Designing a minibinder against a Clostridiales riboflavin kinase

The target was riboflavin kinase from a Clostridiales bacterium, possibly a single domain of the protein.

Target sequence: MEVHRRNEAFVPLPFTVAGTVIRGKQLGSRLGFPTANIRYDMQRGSWPKDGVYAGLACLGEQLYLCVLNQGKHPTSPEGQPTVEAHLLDYAGGELYGRQITLEYLHYLRPETAFASLDELKNQLAQDLQNARRWAQHSGIAPGKA

Starting binder, 83 residues: APLRIRNPEIAARLIIHFIKDNRKQGQGSDDDQVKALARLLKRYMDPSEVERVLRILEKALKGDSELAKIIRRLRRLFERLSR

Computed backbone of the complex, before any changes:
Amino acid sequence: MEVHRRNEAFVPLPFTVAGTVIRGKQLGSRLGFPTANIRYDMQRGSWPKDGVYAGLACLGEQLYLCVLNQGKHPTSPEGQPTVEAHLLDYAGGELYGRQITLEYLHYLRPETAFASLDELKNQLAQDLQNARRWAQHSGIAPGKA
Amino acid sequence: APLRIRNPEIAARLIIHFIKDNRKQGQGSDDDQVKALARLLKRYMDPSEVERVLRILEKALKGDSELAKIIRRLRRLFERLSR
């Protein structure tokens, strides 16, 4: 029996998903990047290709720029597939258990495996900077203080 | 400081998802939903940008009388709140 490549074109952007934040490994949060995890199942729906994206996170009536990582997460491949959203400028409380809506807006890069926590931290900081830069060009900017 | 969204297409898409999510859960009155949407628009957009968002929503929802009703009420509320 041959393994057929699924005839599933990846969903184009923009793409929206909502869910309840589950507890993940908390690695991003411990590195200073507030993180929301939601479960995803490629077999149960149509999704964008795996990778890292710039997007928006909606928590109640609050909006945050975010970096979204969708996939198996090569640094921890044994983990459950999730979408990890790293929220820029979030200073609120615990994200676990919150209802969140995520909007994927711009593809940044494929997933990457890291040999160290320092490499992971540096890449995530760069992703957030790239997301902020993209957002400025796309009409999404920090408001006036 | 909260984000400022100057891209009305992005803002309109978020509003449509907000409306549909609330209707799917059957929570809140239409009045509560309209007030929440007005607060979101006021917090994240200039009043002049809101008109463009509302036009996009009105066009996108033309065939849905219930959603169109929500958008008309949102427009009226926002017009009363304009400076």
């Amino acid at each position: 029996m041959e393994v057929h490549r699924r005839n599933e074109a990846f969903v184009p952007l923009p793409f929206t998903v909502a869910g309840t934040v589950i507890r993940g490994k908390q690695l991003g949060s411990r590195l200073g990047f507030p993180t929301a995890n939601i479960r995803y199942d490629m077999q149960r729906g149509s999704w964008p290709k795996d990778g890292v994206y710039a997007g928006l996170a909606c928590l109640g009536e609050q909006l945050y720029l975010c970096v979204l990582n969708q996939g198996k997460h090569p640094t921890s491949p044994e983990g459950q597939p999730t979408v990890e959203a790293h929220l820029l400028d979030y200073a609120g409380g615990e994200l676990y258990g919150r209802q969140i809506t995520l909007e994927y807006l711009h593809y940044l890069r494929p997933e990457t495996a890291f040999a160290s926590l320092d490499e992971l931290k540096n890449q995530l900081a760069q992703d957030l900077q790239n997301a902020r830069r993209w957002a400025q060009h796309s009409g999404i900017a920090p408001g006036k203080a | 400081a909260p984000l400022r969204i100057r891209n009305p297409e992005i803002a309109a898409r978020l509003i449509i998802h907000f409306i549909k999510d609330n209707r799917k859960q059957g929570q809140g009155s239409d009045d509560d939903q309209v007030k929440a949407l007005a607060r979101l628009l006021k917090r994240y957009m200039d009043p002049s940008e809101v008109e463009r968002v509302l036009r996009i929503l009105e066009k996108a929802l033309k065939g849905d009388s219930e959603l169109a009703k929500i958008i008309r009420r949102l427009r009226r509320l926002f017009e009363r709140l304009s400076r």

The target's site combined strand residues, including Thr16, Leu63 and Glu103, with a loop bearing Glu61 and the C-terminal tail around Ile140. The binder met it with an N-terminal loop and two helices. All structures, and every judgment of whether binding rose, fell or held, came from computation rather than measurement. Each trial altered the template, meaning the best binder so far.

Trial 1 made Leu14Met/Arg39Asn/Arg43Gly. Leu14, in the binder's first helix, lay against target Leu63 and Glu103. In the second helix, Arg39 formed a salt bridge with target Glu61 and Arg43 hydrogen-bonded to its backbone. Predicted binding was much weaker, and the variant could not be placed reliably. Removing both arginines beside an acidic residue may have been costly, and glycine also tends to loosen helices.

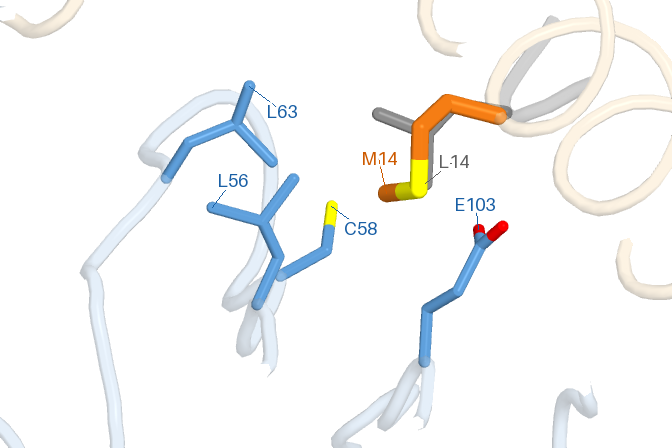
Leu14Met near target Leu56, Leu63 and Glu103, with the old side chain gray, the new one orange and target residues blue. In every panel, a dashed line is a polar contact in that particular model; the text goes by what most predictions agree on, which may be fewer bonds.

Trial 2 tested Ala1Ser/Tyr44His. Binder Ala1 touched target Gly143, while Tyr44, in the second helix, rested on target Gln62 and Leu63 and hydrogen-bonded to the Glu61 and Leu63 backbones. Predicted binding strengthened, and this became the template. Ser1 added a hydrogen bond to the backbone of target Lys144. His44 gave up the Glu61 bond but kept the rest, suggesting that a smaller polar ring sufficed.

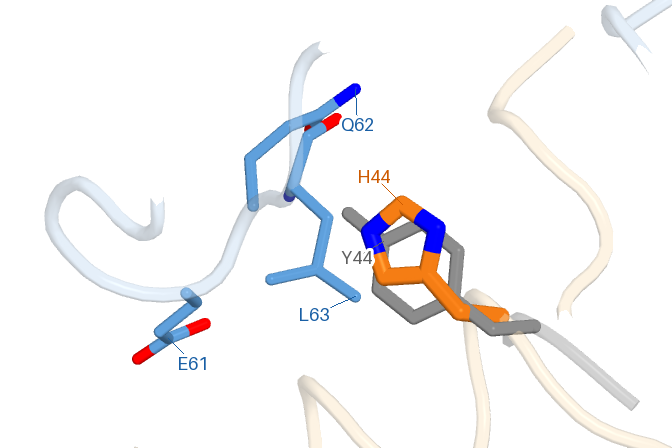
Tyr44His beside target Glu61, Gln62 and Leu63.

Trial 3 combined Leu3Phe/Arg43Lys. Leu3, in the binder's loop, nestled against target Leu63, Tyr64, Leu65 and Ile140, and Arg43 met target Glu61 and Gln62. Predicted binding weakened. Phe3 reached target Leu56 and Pro142 but left Leu65, and binder Ile5 and Ile10 lost target Ile140, perhaps displaced by the ring. Lys43 kept the Glu61 backbone bond but lost Gln62.

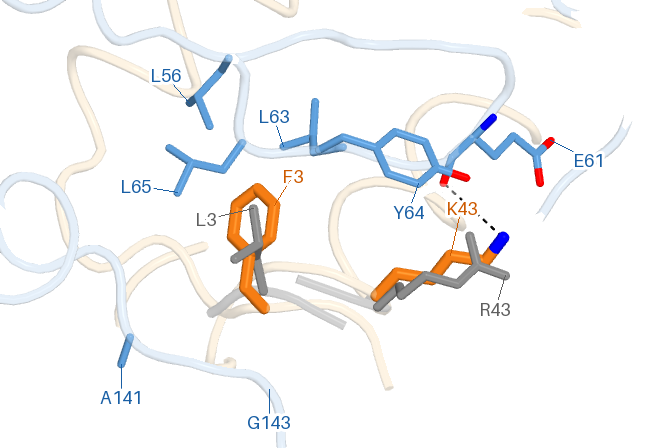
Leu3Phe/Arg43Lys with target Leu56, Glu61, Leu63 and Tyr64.

In trial 4, Leu14Asp/Phe18His changed the first helix, where Leu14 touched target Leu56, Leu63 and Glu103 and Phe18 had no lasting contact. Predicted binding fell sharply, leaving no dependable model of the complex. A carboxylate probably suited neither the leucines nor the negative charge of Glu103.

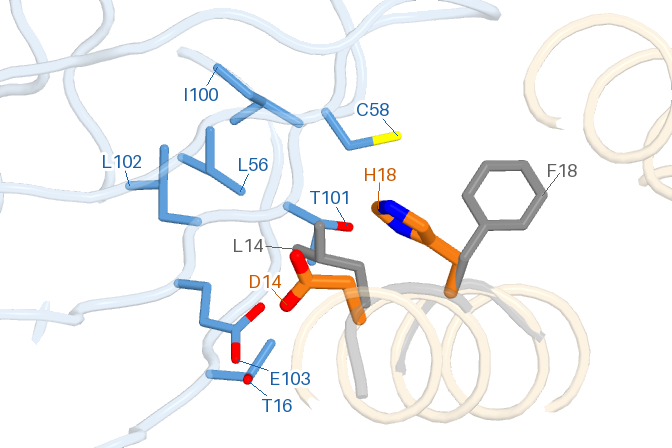
Leu14Asp/Phe18His, drawn on the template's pose, near target Thr16, Leu56, Cys58 and Glu103.

Trial 5 introduced Arg6Lys/Leu40Met. Binder Arg6 paired backbone to backbone with target Gly139, and Leu40, in the second helix, leaned on target Glu61 and Leu63. Predicted binding was about the same, so the template stayed. Both new residues kept those contacts, as might be expected of similar side chains.

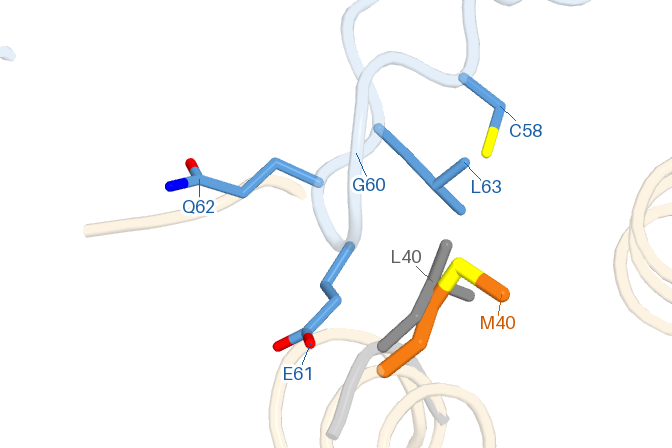
Leu40Met beside target Glu61, Gln62 and Leu63.

Trial 6 paired Arg4Tyr/His44Arg. Arg4, in the binder's loop, shared a backbone hydrogen bond with target Ala141, and His44 lay along target Gln62 and Leu63. The variant's predicted binding was far weaker, and its placement uncertain. A flexible arginine may have replaced the ring poorly, but either substitution could have been responsible.

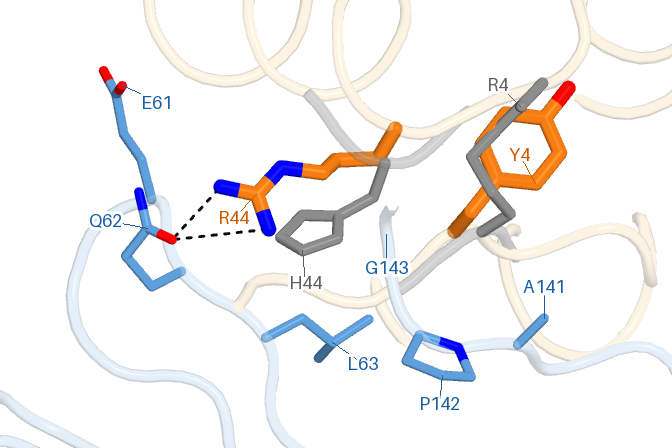
Arg4Tyr/His44Arg with target Gln62, Leu63 and Ala141.

Trial 7 made Gln25Arg/Ala36Ser/Leu40Ile. Gln25, in the first helix, only grazed target Gln99. Binder Ala36 and Leu40 both touched target Glu61, and Leu40 also reached Leu63. Predicted binding was stronger, and all three were carried forward. Ser36 hydrogen-bonded to Glu61, Ile40 kept the leucine's contacts, and Arg25 brushed target Ala18. Binder Asn7 also gained a bond to the backbone of target Ser138. The hydroxyl beside Glu61 plausibly helped, though it was not tested alone.

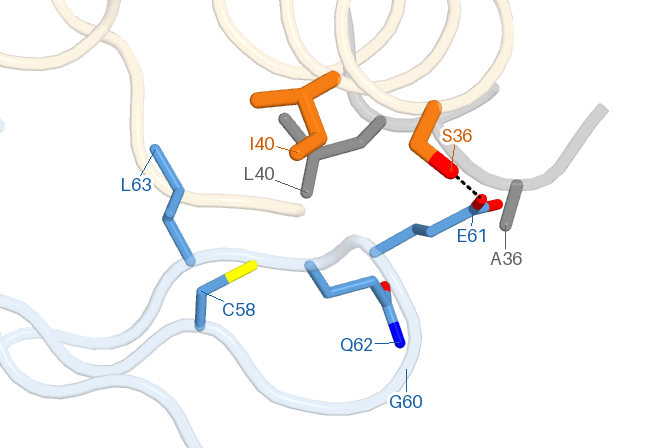
Leu40Ile and Ala36Ser near target Glu61 and Leu63.

Trial 8 tested Ser1Thr/Arg4Asp/Leu14Arg. Binder Ser1 and Arg4 bonded to the backbone of the target's tail, at Gly143 and Ala141, and Leu14 rested on target Glu103. Predicted binding dropped steeply, with no credible bound arrangement. Although arginine could complement Glu103, its charge may have been unwelcome near the target's leucines, and the loop substitutions confounded the comparison.

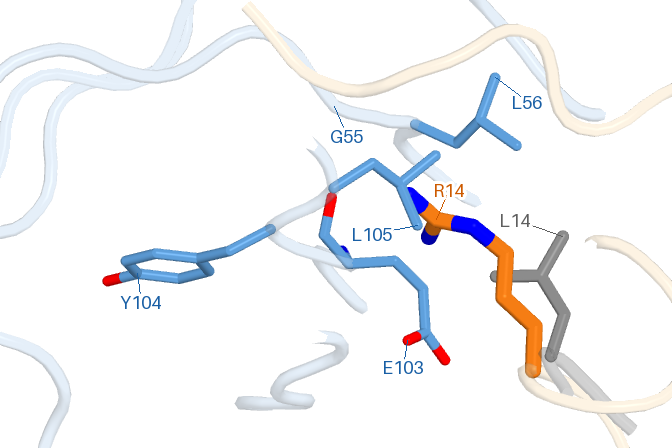
Leu14Arg, drawn on the template's pose, near target Leu56 and Glu103.

Trial 9 applied Ser36Arg/His44Val to the second helix, where Ser36 bonded to target Glu61 and His44 to the backbone of target Leu63. Predicted binding was much weaker. Arg36 bonded to the backbone of target Gly60 instead, forming no salt bridge with Glu61. Val44 still touched Leu63 but lost Gln62 and the hydrogen bond, which its side chain could not supply.

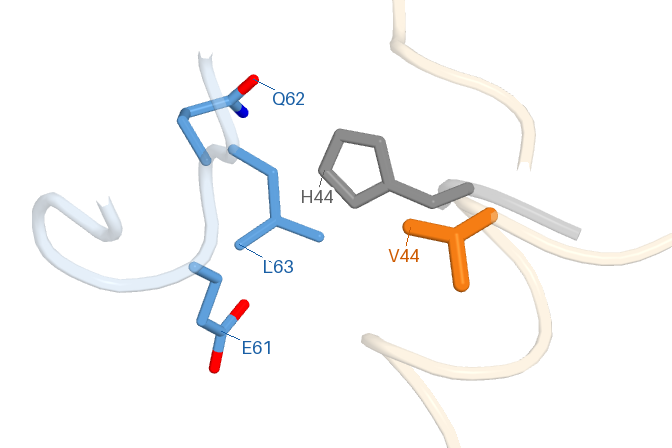
His44Val beside target Glu61, Gln62 and Leu63.

Trial 10 combined Leu3Asp/Asp21Tyr/Ile40Glu. Binder Leu3 contacted target Leu63 through Leu65, Ile40 contacted target Glu61 and Leu63, and Asp21, in the first helix, had no stable partner. A large loss of predicted binding followed, and no trustworthy complex emerged. Two hydrophobic contacts with Leu63 had been exchanged for acids, one of which probably also repelled Glu61.

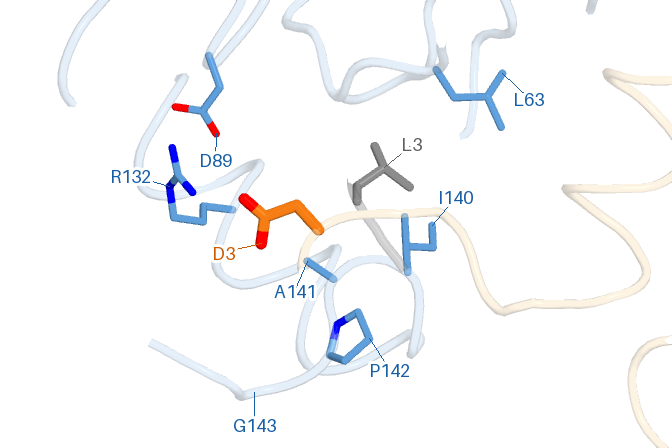
Leu3Asp near target Leu63, Ile140 and Pro142.

In trial 11, Ser1His/Arg43His replaced the serine bonded to the backbone of target Gly143 and the arginine resting on target Gln62. Predicted binding was weaker. His1 touched target Lys144 without a hydrogen bond, and His43 only skimmed target Glu61 and Gln62, perhaps lacking arginine's reach.

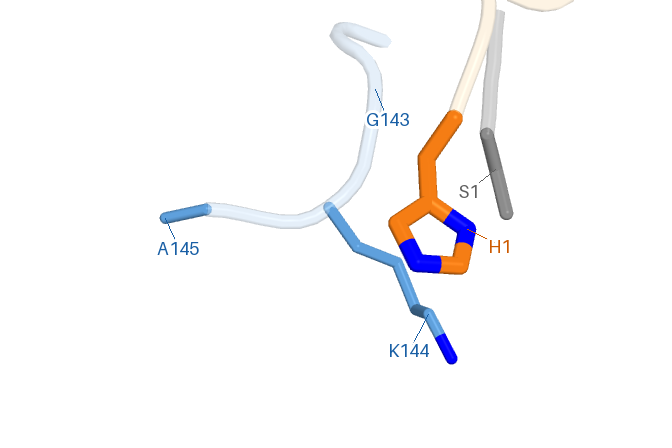
Ser1His beside target Gly143, Lys144 and Ala145.

Trial 12 made Leu3Gly/Arg43Ile, altering the binder's contacts with target Leu63 through Leu65 and with Gln62, respectively. Predicted binding weakened greatly, and the binder's position was unresolved. Glycine removed a hydrophobic side chain and probably loosened the loop, while isoleucine offered no polar group to the Glu61 region.

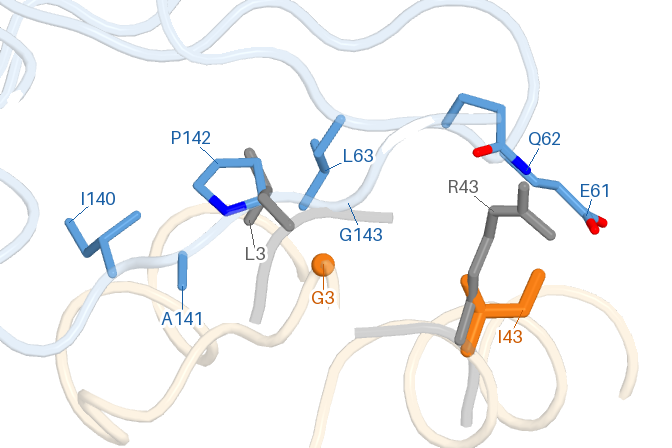
Leu3Gly/Arg43Ile with target Gln62, Leu63 and Ile140.

Trial 13 introduced His17Ser/Asp21Glu in the first helix. His17 scarcely met target Thr16, and Asp21 had no consistent contact. Predicted binding grew stronger, and the pair entered the template. Ser17 hydrogen-bonded to target Glu103, while Glu21 lay against target Thr16 and Ala18 and bonded to the Ala18 backbone. Binder Phe18 and Arg25 also settled onto target Leu63 and Ala18, respectively. Shortening one side chain and lengthening the other apparently seated the helix better.

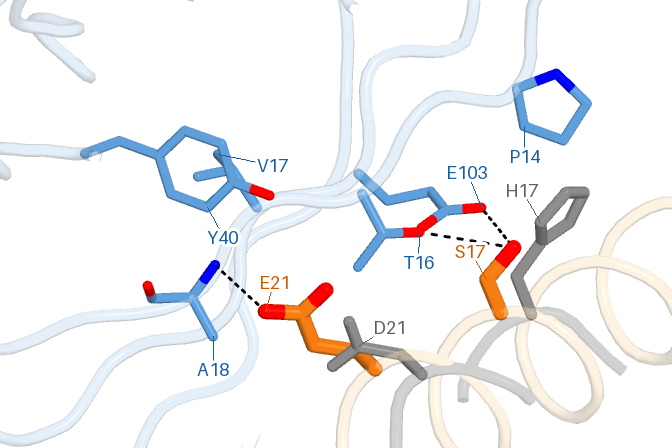
His17Ser/Asp21Glu near target Thr16, Ala18 and Glu103.

Trial 14 tested Arg4Gln/Ile5Ser in the binder's loop. Arg4 held its backbone bond to target Ala141, and Ile5 made glancing contact with target Leu63 and Gly139. Predicted binding was far weaker, with no reliable placement. These modest side-chain contacts did not explain so large a loss.

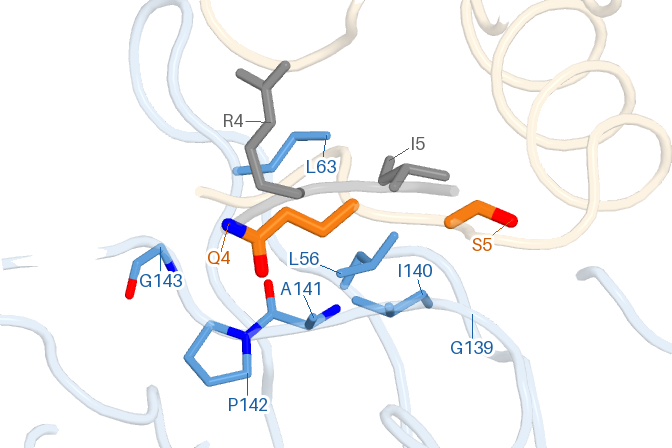
Arg4Gln/Ile5Ser, drawn on the template's pose, near target Leu63, Gly139 and Ala141.

Trial 15 paired Arg25Thr/His44Val. Binder Arg25 lay on target Ala18, and His44 still touched target Gln62 and bonded to the Leu63 backbone. Predicted binding declined sharply. Thr25 found no regular partner, and Val44 retained only its packing against Leu63. The same losses at position 44 in trial 9 made valine the likelier cause.

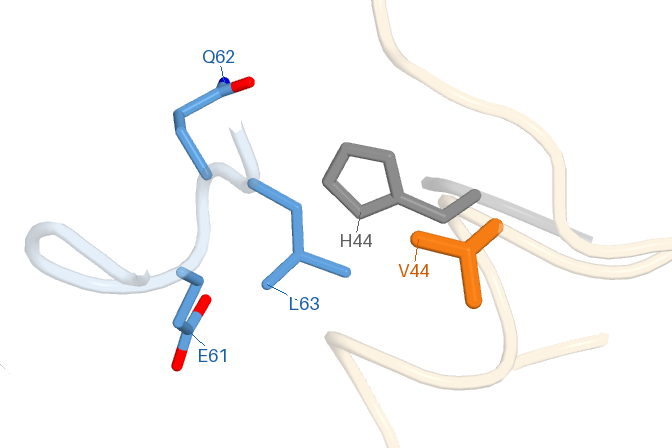
His44Val with target Glu61, Gln62 and Leu63.

Trial 16 made Leu3Phe/Phe18Tyr. Binder Leu3 touched target Leu63 through Leu65 and Ile140, and Phe18 now covered target Cys58, Leu63 and Thr101. Predicted binding came out weaker. Phe3 again traded target Leu65 for Leu56 and Pro142, while Tyr18 merely brushed target Cys58 and Glu103. Either larger side chain may have fitted less well.

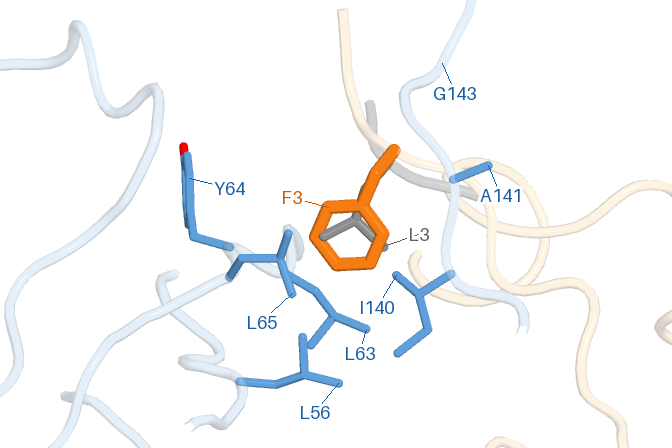
Leu3Phe among target Leu56, Leu63, Tyr64 and Ile140.

Trial 17 combined Arg6Ser/Phe18Pro, changing the binder residue paired with the backbone of target Gly139 and the ring over target Cys58, Leu63 and Thr101. Predicted binding was essentially unchanged, and the template was retained. Ser6 kept the backbone bond. Pro18 lost the ring's contacts, and binder Glu21 and Arg25 stopped packing on target Ala18. Binder Arg13 may have compensated by gaining a salt bridge to target Glu103 and a bond to the Pro14 backbone.

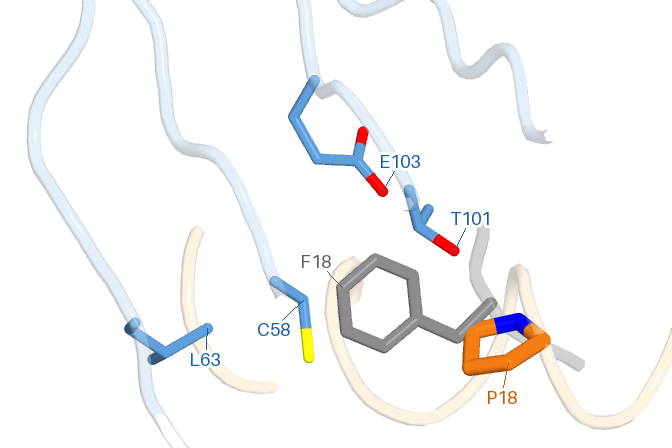
Phe18Pro near target Cys58, Leu63, Thr101 and Glu103.

Trial 18 tested Arg4Phe/Lys24Gln. Binder Arg4 bonded through its backbone to target Ala141, whereas Lys24, in the first helix, had no persistent contact. Predicted binding was much weaker, and the complex could not be modelled with confidence. Every variant replacing Arg4 had fared this way, suggesting a role for its side chain that the contacts did not reveal.

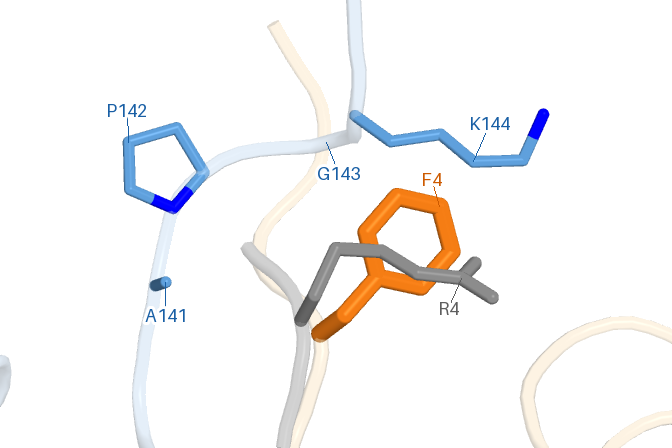
Arg4Phe beside target Ala141, Pro142 and Gly143.

Trial 19 introduced Leu3Ile/Leu14Met. Binder Leu3 lay against target Leu63 through Leu65 and Ile140, and Leu14 against target Leu56 and Glu103. Predicted binding strengthened, and both substitutions were kept. Ile3 held its contacts except Leu65, Met14 shifted from Leu56 to Leu63, and binder Ser17 lost its Glu103 bond. A better hydrophobic fit around Leu63 was a possible reason. The result also suggested that trial 1 had suffered from its arginine replacements rather than from methionine.

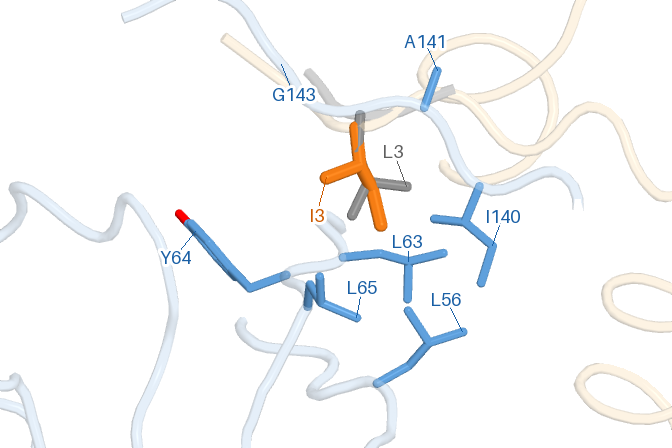
Leu3Ile among target Leu63, Tyr64, Leu65 and Ile140.

That variant was the best overall, with a confidently modelled interface and much stronger predicted binding than the start. It carried Ala1Ser/Leu3Ile/Leu14Met/His17Ser/Asp21Glu/Gln25Arg/Ala36Ser/Leu40Ile/Tyr44His.

Final binder: SPIRIRNPEIAARMIISFIKENRKRGQGSDDDQVKSLARILKRHMDPSEVERVLRILEKALKGDSELAKIIRRLRRLFERLSR

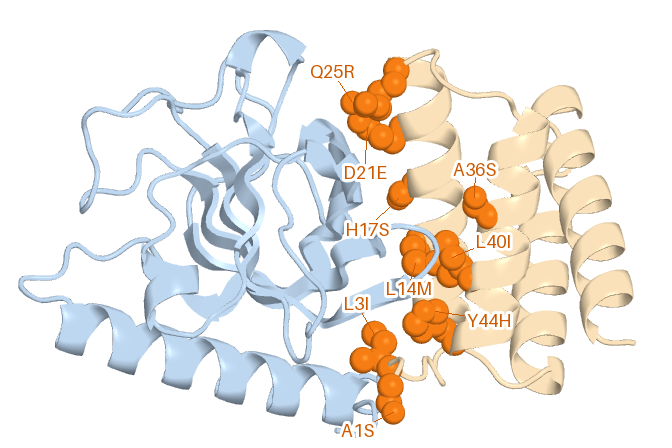
The final complex, with the target pale blue, the binder pale orange and side chains that differ from the start as orange spheres.

The predictions favored medium-sized, nonaromatic hydrophobic side chains at binder positions 3, 14 and 40, surrounding target Leu63. Along the target's tail, they favored a binder loop making backbone hydrogen bonds, with serine at position 1 and Arg4 preserved, while position 6 tolerated lysine or serine. Around target Glu61 through Leu63, the preferred binder residues were the hydrogen-bond donors Ser36, Arg39, Arg43 and His44. On the first helix, a small Ser17 went with a longer Glu21, which reached target Ala18 and, in the final model, formed a salt bridge with target Arg44.

Substitutions were always tested in groups, so these preferences remained inferences. The predictions argued against charges at the three hydrophobic positions, glycine or phenylalanine at binder position 3, valine or arginine at position 44, and replacing the binder's Arg4 or Arg43.